Interviewer: A phenylalanine on a target helix meets all three binding loops of our nanobody. The target is a polymerase nucleotidyl transferase domain-containing protein from Candidatus Caldarchaeales.

Target sequence: MGVAEERKIMRKAAIESAVQAVGLIEKILGPVSAVVIGSYARGDFNQWSDVDLLVISPKFTKNPLNRFEQLIEVLKRYPSLEIIPLTPQDFQRQRKLKTPMAEEATRRGVVIRDELNIFS

Starting binder: QVQLQESGGGLVQAGGSLRLSCAASGTDFPIYKMGWYRQAPGKEREFVATIYPGSIIVYADSVKGRFTISRDNAKNTVYLQMNSLKPEDTAVYYCAVRGSDPDWWVISPYYWGQGTQVTVSS

The predicted pose of the binder on its target:
């Protein structure tokens, strides 16, 4: 198997894992918007890269440190995903300030779900 | 510049124990998660354990009940107590951390240590 084929398989598996994780997140939090960002979105990943998954939900608590407790079932099931939990207000603020994360999400993000109409 | 230094690896007989530690220094952002990964020769890197804020801890199934992760936030140090070691646990163990500003405007890259060898003889 060549390097190019291996990379396609890795990226497909990463996207499939993100889709499954978002399905579980929706059962916990209801409608969400979610996008793969980082090296898997850019295509410059390697075998050491984690899959960065930005998840936007109005149900995340105000304090970001408490959001991981809301996701404990997801974190246990999908330990290789790097979930970044934001509220819509968090993401809108980042978009206004053009933070690197917001810029990457809008320019190169692979949208997994957009029930909140964030990435239209 | 963020630096991570693992220590505590070595050679041990099956059934034995080792304690790994990893200290993070030079961080620009508070560290919100710390974890351990491992890679055996010829295999993909494998998740071992992660500790999140609020003492939320996740283990790989292969180490659950045998390994314990903990952290000392004052020292930016994460530990991995490895008990009941098996030859299958032989690998280079890497610590990894990620930080963010308090408002999550900036999420740091993942920072990785250099790795420490753990060898479990049968």
């Amino acid at each position: 198997m060549g390097v190019a084929e291996e990379r396609k398989i890795m990226r497909k598996a990463a996207i499939e894992s993100a889709v499954q994780a978002v399905g579980l997140i929706e059962k916990i939090l209801g409608p969400v918007s979610a996008v793969v960002i980082g090296s898997y979105a850019r295509g410059d990943f390697n075998q050491w890269s984690d899959v960065d998954l930005l998840v936007i939900s109005p149900k995340f608590t105000k304090n970001p440190l408490n959001r991981f407790e809301q996701l404990i079932e997801v974190l246990k099931r999908y330990p290789s995903l790097e979930i970044i939990p934001l509220t819509p207000q968090d993401f809108q603020r980042q978009r206004k300030l053009k933070t690197p994360m917001a810029e990457e999400a809008t320019r190169r993000g692979v949208v997994i779900r957009d029930e909140l109409n964030i990435f239209s | 510049q963020v630096q991570l230094q693992e220590s505590g690896g070595g050679l041990v007989q099956a059934g034995g124990s080792l304690r790994l530690s990893c200290a993070a220094s030079g961080t620009d952002f508070p560290i919100y998660k710390m974890g351990w990964y491992r890679q055996a020769p010829g295999k993909e890197r494998e998740f071992v354990a992660t500790i999140y804020p609020g003492s939320i801890i996740v283990y790989a199934d292969s180490v659950k009940g045998r390994f314990t992760i903990s952290r000392d936030n004052a020292k930016n140090t994460v530990y991995l107590q490895m008990n009941s070691l098996k030859p299958e646990d032989t690998a280079v163990y890497y610590c990894a951390v990620r930080g963010s500003d308090p408002d999550w405007w900036v999420i740091s890259p993942y920072y990785w240590g250099q790795g420490t060898q753990v060898t479990v003889s049968s």

Designer: That residue is Phe68, numbering each chain sequentially rather than by antibody convention. Every structure and binding effect here is computed, not measured. Replaced residues are always the binder's, and the partners they touch are the target's.

Interviewer: The first step puts glutamate in place of Arg98, leucine in place of Pro102 and tyrosine in place of Trp105. In CDR3, Arg98 forms a salt bridge with Asp52, Pro102 grazes Pro64, and Trp105 rests against Arg93 and Leu97. Does binding rise?

Designer: No, predicted binding falls sharply, with no reliable pose. Glutamate facing target Asp52 may be repelled.

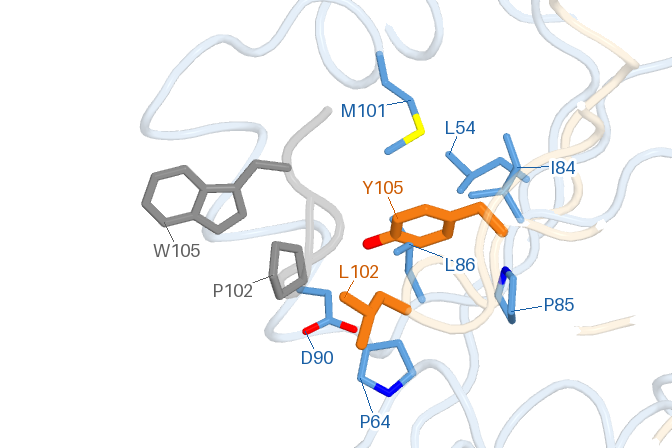
Tyr105 and Leu102 overlaid on the parent pose near target Pro64 and Met101, with old side chains gray, new ones orange and target residues blue. In every panel, a dashed line is a polar contact in that particular model; a bond that most other predictions lack is treated as absent in the text.

Interviewer: Briefly: lysine in place of Gly54, which has no steady partner, phenylalanine in place of Trp105, and glutamate in place of Tyr110, which hydrogen-bonds to Glu82?

Designer: They improve predicted binding, so this becomes the parent sequence. Phe105 lies against Arg93, Gln94 and Leu97, while Lys54 brushes Leu65 and Asn66. Glu110 sits near acidic Asp50 and Glu82, so the gain may come despite it.

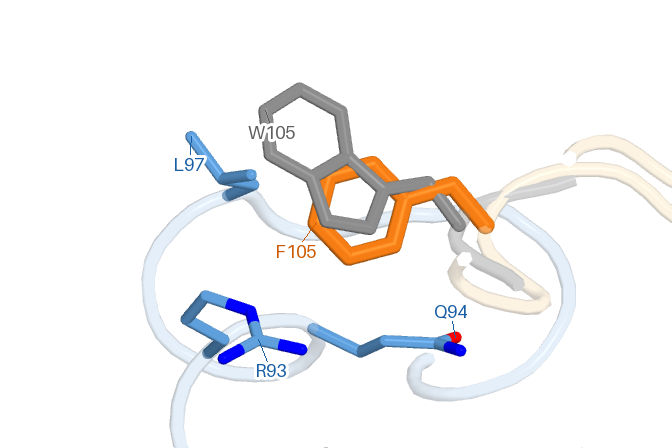
Phenylalanine in place of Trp105, with target Arg93, Gln94 and Leu97.

Interviewer: Take isoleucine in place of Pro53, threonine for Trp104 and proline for Ser108. Pro53 touches Leu65 and Phe68, and Ser108 nothing steadily. Trp104 nestles among Pro64, Phe68, Ile84, Pro85 and Leu86. Positive, negative or null for affinity?

Designer: Strongly negative, as modelled. The pose shifts, Ile53 touches only Leu65, and Thr104 keeps just a backbone hydrogen bond to Gln94. Threonine probably cannot fill that hydrophobic hollow.

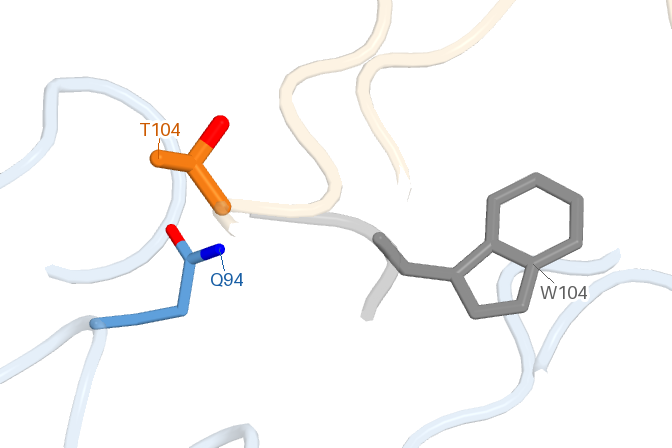
Threonine in place of Trp104 near target Gln94, with the parent overlaid on the new pose.

Interviewer: Gain, loss or neutral: asparagine in place of both Pro53 and Asp103, and leucine for Phe105? Asp103 only skims Arg93 and Gln94.

Designer: Neutral for predicted binding, so the parent stays. Asn53 disengages and Leu105 holds only Leu97, but binder Ile56 trades Ile72 for Phe68, perhaps compensating.

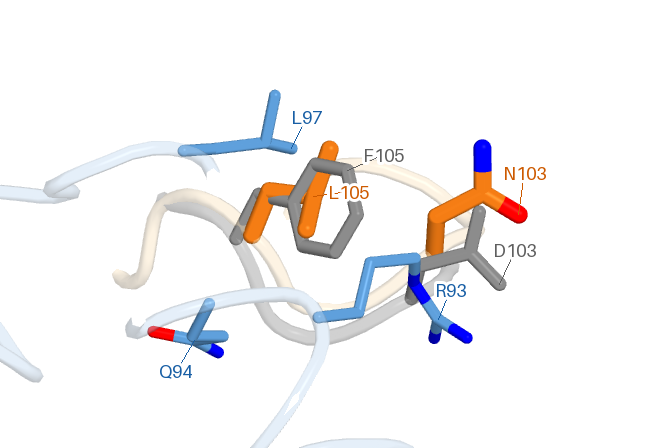
The Leu105 and Asn103 replacements, with target Arg93, Gln94 and Leu97.

Interviewer: Should serine in place of Tyr52, glutamine for Lys54 and isoleucine for Val58 bind worse than the parent sequence? In CDR2, Tyr52 spans Phe68 and Leu75, and Val58 meets Leu75 and Lys76.

Designer: Yes, far worse in prediction, and no convincing pose emerges. Removing the aromatic ring from the target helix is a plausible cause.

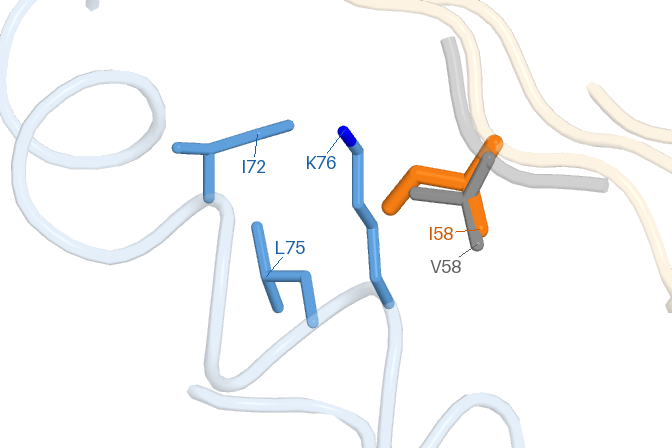
Isoleucine in place of Val58, with target Ile72, Leu75 and Lys76.

Interviewer: Would you expect isoleucine in place of Tyr32, leucine for Tyr52 and serine for Val58 to destabilise the complex? Tyr32, in CDR1, touches Phe68 and hydrogen-bonds to Glu82.

Designer: Yes, severe destabilisation is predicted, leaving the pose uncertain. Two rings around target Phe68 disappear together, and aliphatic side chains may not reproduce their fit.

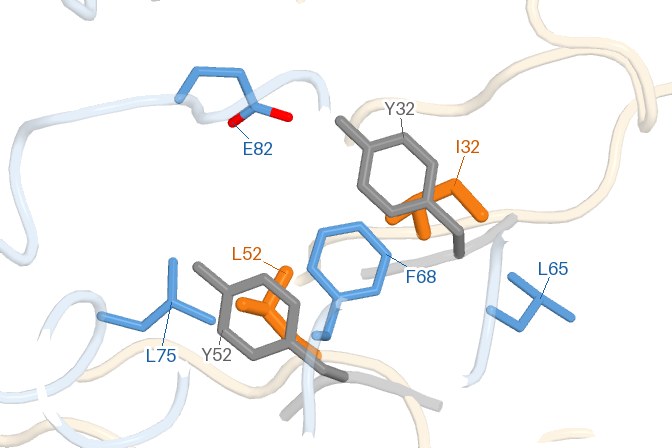
The Ile32 and Leu52 replacements, with target Leu65, Phe68, Leu75 and Glu82.

Interviewer: Does binding rise with aspartate in place of Tyr32, threonine for Val58 and tyrosine for Arg98? That arginine now pairs with both Asp52 and Glu82.

Designer: No, computed binding falls steeply, without a dependable pose. Removing a positive charge and adding a negative one probably suits these acidic strands poorly.

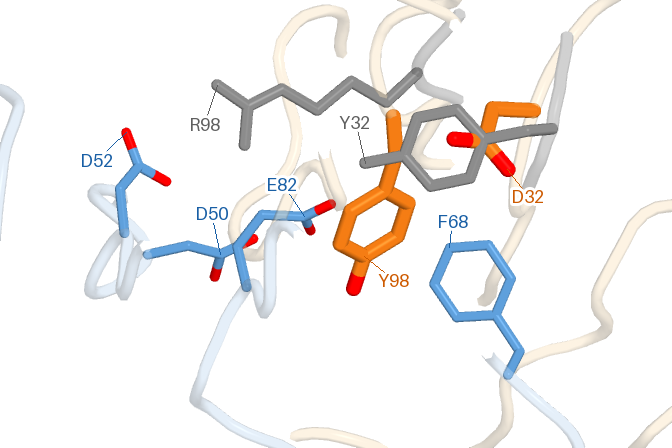
The Asp32 and Tyr98 replacements overlaid on the parent pose, with target Asp52, Phe68 and Glu82.

Interviewer: What about tryptophan in place of Pro53, tyrosine for Asp103 and leucine for Ile107, which leans on Met101?

Designer: They greatly impair predicted binding. Leu107 reaches Pro100 as well as Met101, but Trp53 misses Phe68, binder Trp104 leaves Pro64 and Phe68, and binder Arg98 loses its Glu82 salt bridge. The added bulk may displace the loops.

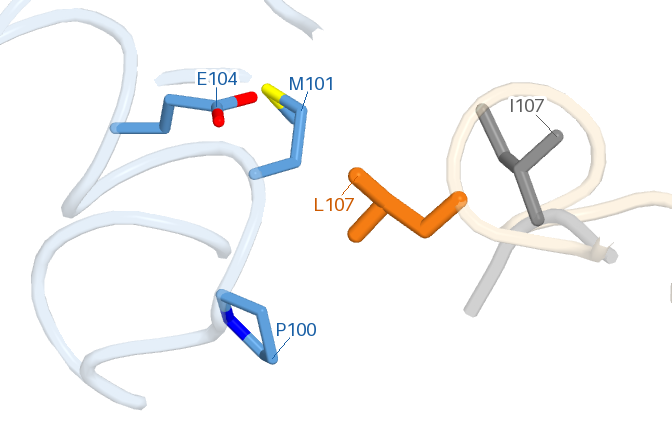
Leucine in place of Ile107 near target Pro100, Met101 and Glu104, with the parent overlaid on the new pose.

Interviewer: This step puts isoleucine in place of Pro30, lysine for Ile57 and arginine for Glu110. The first two lack steady partners, while Glu110 faces Asp50 and Glu82. Positive, negative or null?

Designer: Positive for predicted affinity, and this becomes the parent sequence. Arg110 forms a salt bridge with Asp50, Ile30 settles against Leu65, and Lys57 grazes Lys76. Turning repulsion into attraction and adding hydrophobic contact could both help, though neither is isolated.

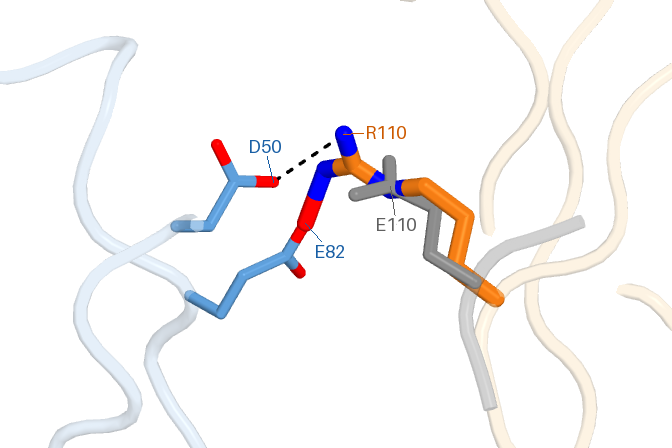
Arginine in place of Glu110, with target Asp50 and Glu82.

Interviewer: How would you label threonine in place of Lys57, leucine for the unengaged Asp101, and glycine for Trp104, still in its hollow?

Designer: A predicted loss. Thr57 still grazes Lys76, Leu101 finds no partner, and Gly104 merely brushes Pro64. Emptying the hollow is the likely cost.

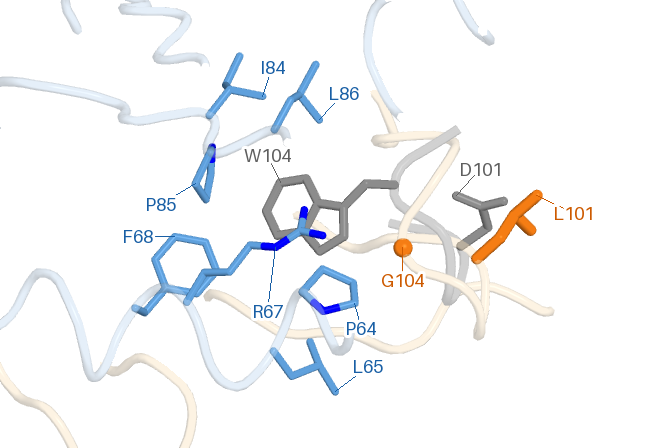
The Gly104 and Leu101 replacements, with target Pro64, Phe68, Ile84 and Pro85.

Interviewer: Should arginine in place of Tyr52, leucine for Arg98 and tyrosine for Phe105 bind worse than the parent? Phe105 now touches Leu97 and Thr99.

Designer: Yes, much worse by prediction, with no trustworthy pose. Giving up both the ring beside target Phe68 and binder Arg98's salt bridges could explain it.

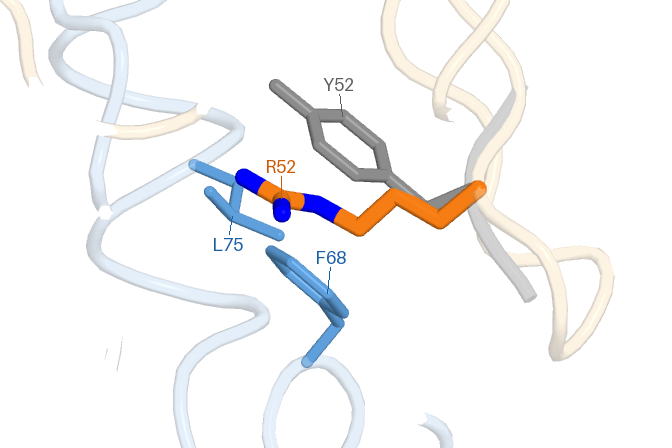
Arginine in place of Tyr52, overlaid on the parent pose near target Phe68 and Leu75.

Interviewer: Would threonine in place of Ile56, leucine for Val58 and serine for Arg98 destabilise the complex? Ile56 covers Phe68, Glu69 and Ile72.

Designer: Yes, the modelled complex is greatly destabilised. Leu58 keeps its partners and Thr56 hydrogen-bonds to Glu69 but leaves Phe68. Ser98 hydrogen-bonds to Glu82, while binder Trp104 loses Ile84 and Pro85. Those hydrogen bonds apparently cannot repay the lost packing and charge pairing.

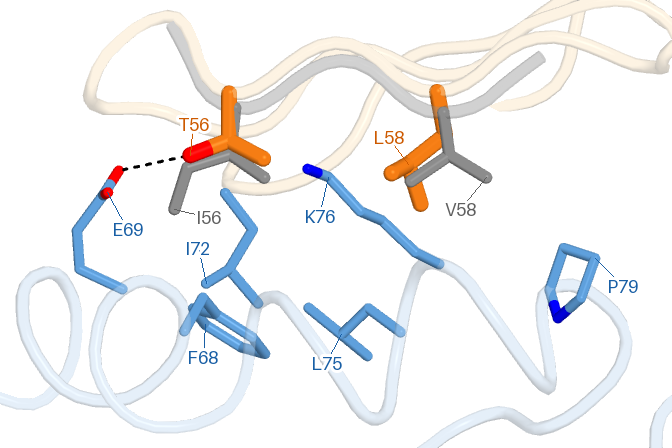
The Thr56 and Leu58 replacements, with target Glu69, Ile72, Leu75 and Lys76.

Interviewer: Does binding rise with glutamate in place of Tyr52, leucine for Ile107 and histidine for Arg110, the partner of Asp50?

Designer: No, it is predicted to fall a long way. Glu52 keeps Leu75 but loses Phe68, Leu107 moves from Met101 to Ile84, and His110 offers Asp50 a hydrogen bond instead of a salt bridge. A carboxylate against hydrophobic surface is probably costly.

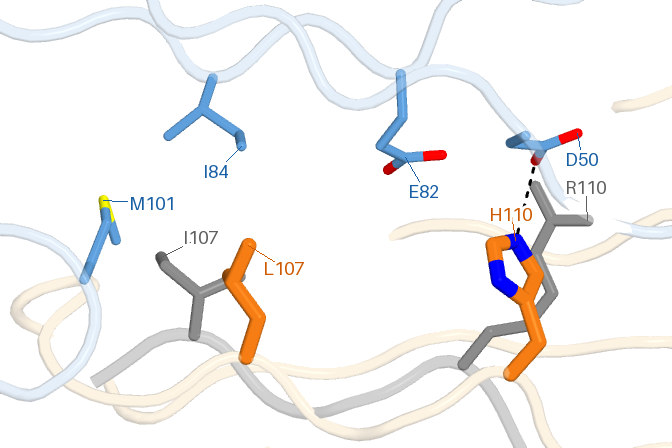
The His110 and Leu107 replacements, with target Asp50, Glu82, Ile84 and Met101.

Interviewer: And tyrosine in place of both Lys33 and Trp104, with aspartate for Lys57? Lys33 forms a salt bridge with Glu82.

Designer: Essentially no predicted effect, so the parent stays. In a shifted pose, Tyr33 hydrogen-bonds to Glu82, Asp57 pairs with Lys76, and Tyr104 lies against Arg93. The new contacts may offset leaving the hollow.

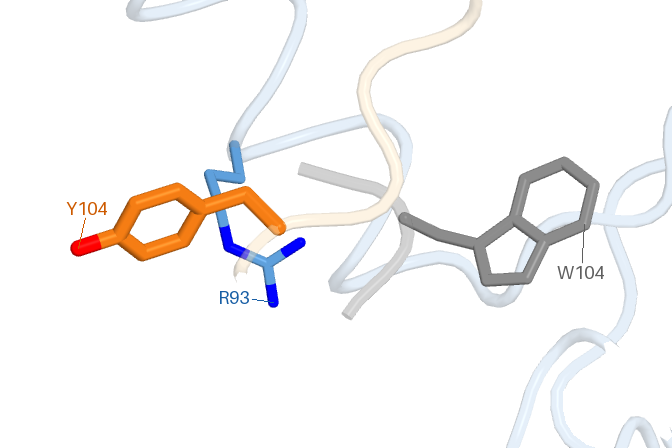
Tyrosine in place of Trp104 near target Arg93, with the parent overlaid on the new pose.

Interviewer: Gain, loss or neutral for glutamine in place of Ile30, which touches Leu65, with proline for Ile56 and asparagine for Phe105?

Designer: A computed loss. Gln30 and Pro56 retain their partners, but Asn105 gives up Leu97. Binder Pro53 also loses Phe68, Ile107 loses Met101 and Gln39 loses Trp48, suggesting looser packing overall.

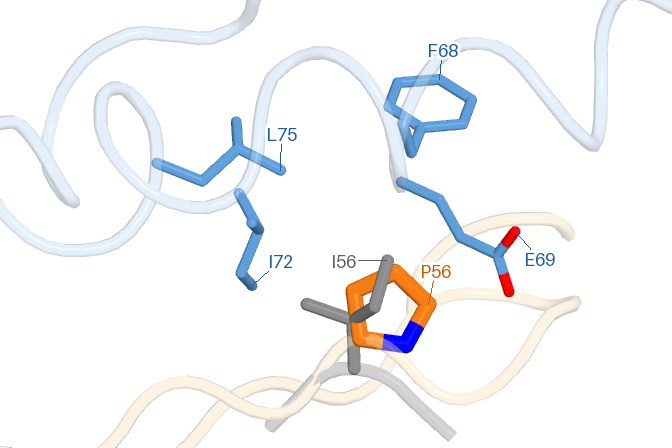
Proline in place of Ile56, with target Phe68, Glu69 and Ile72.

Interviewer: Should tryptophan in place of Ile30, leucine for Ile56 and valine for the hollow's Trp104 bind worse than the parent sequence?

Designer: Yes, weaker binding is expected. Trp30 and Leu56 keep the same partners, but the pose shifts and Val104 makes no lasting contact. Valine is probably too short.

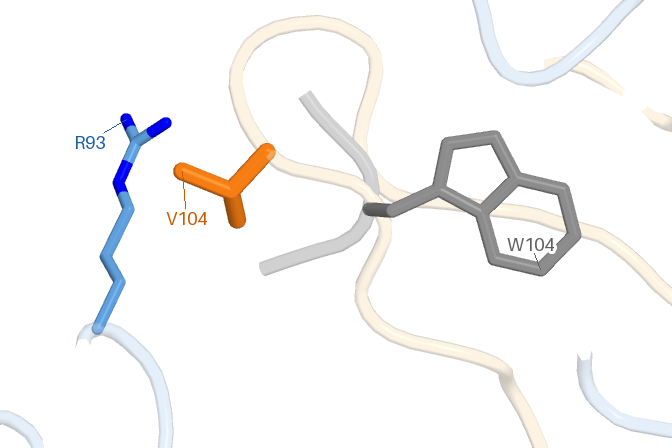
Valine in place of Trp104 with target Arg93, the parent overlaid on the new pose.

Interviewer: Would glycine in place of Ile30, valine for Tyr32 and proline for Arg110 destabilise the complex? Their partners are Leu65, Phe68 and Asp50, respectively.

Designer: Yes, destabilisation is predicted. None of the new residues engages the target steadily, so each may contribute.

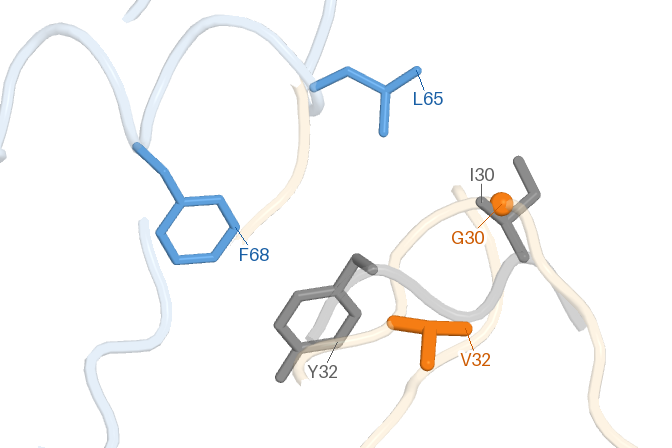
The Val32 and Gly30 replacements, with target Leu65 and Phe68.

Interviewer: Take glutamate in place of Arg98, phenylalanine for Trp104 and glutamine for Arg110. The arginines pair with Asp52, Glu82 and Asp50. Positive, negative or null?

Designer: Strongly negative for predicted affinity, with no credible pose. The acidic patch loses both arginines and probably repels the glutamate, so Phe104 cannot be judged separately.

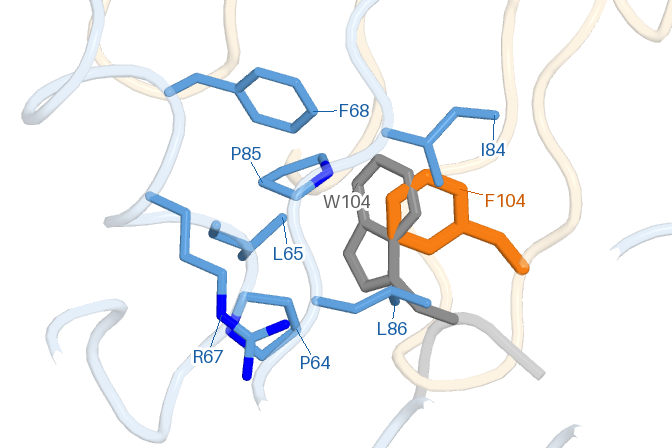
Phenylalanine in place of Trp104, with target Pro64, Phe68, Ile84 and Pro85.

Interviewer: Which design comes out best?

Designer: The one carrying Ile30, Lys54, Lys57, Phe105 and Arg110. It is predicted to bind far better than the start, with a confidently modelled interface.

Its sequence: QVQLQESGGGLVQAGGSLRLSCAASGTDFIIYKMGWYRQAPGKEREFVATIYPKSIKVYADSVKGRFTISRDNAKNTVYLQMNSLKPEDTAVYYCAVRGSDPDWFVISPRYWGQGTQVTVSS

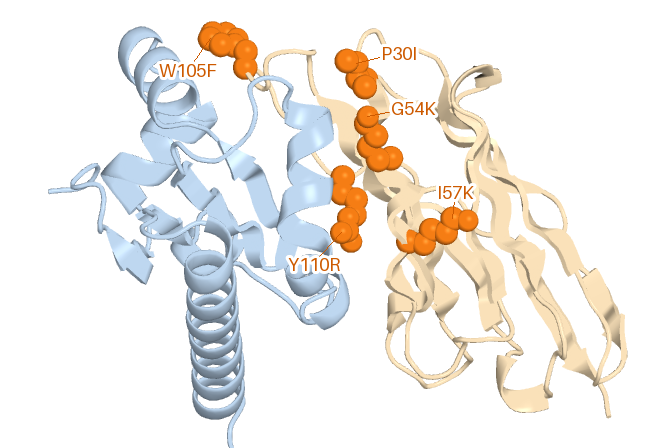
The final complex, target pale blue and binder pale orange, with side chains changed from the start as orange spheres.

Interviewer: What does this target want from a binder?

Designer: Replacements come in groups, so individual roles are inferred. The predictions favor aromatic and hydrophobic side chains around target Phe68: binder Tyr32, Tyr52, Pro53, Ile56 and Trp104. Binder Ile30, Val58, Phe105 and Ile107 extend that packing, while framework Gln39 and Arg45 meet target Trp48, and Phe47 meets Pro79. They also favor positive charge, from binder Lys33, Arg98 and Arg110, opposite target Asp50, Asp52 and Glu82.

Every variant lacking binder Tyr52 or Arg98 is predicted to bind far worse. The predictions argue against replacing either, against small residues at binder position 104, and against placing acids opposite the target's acidic patch.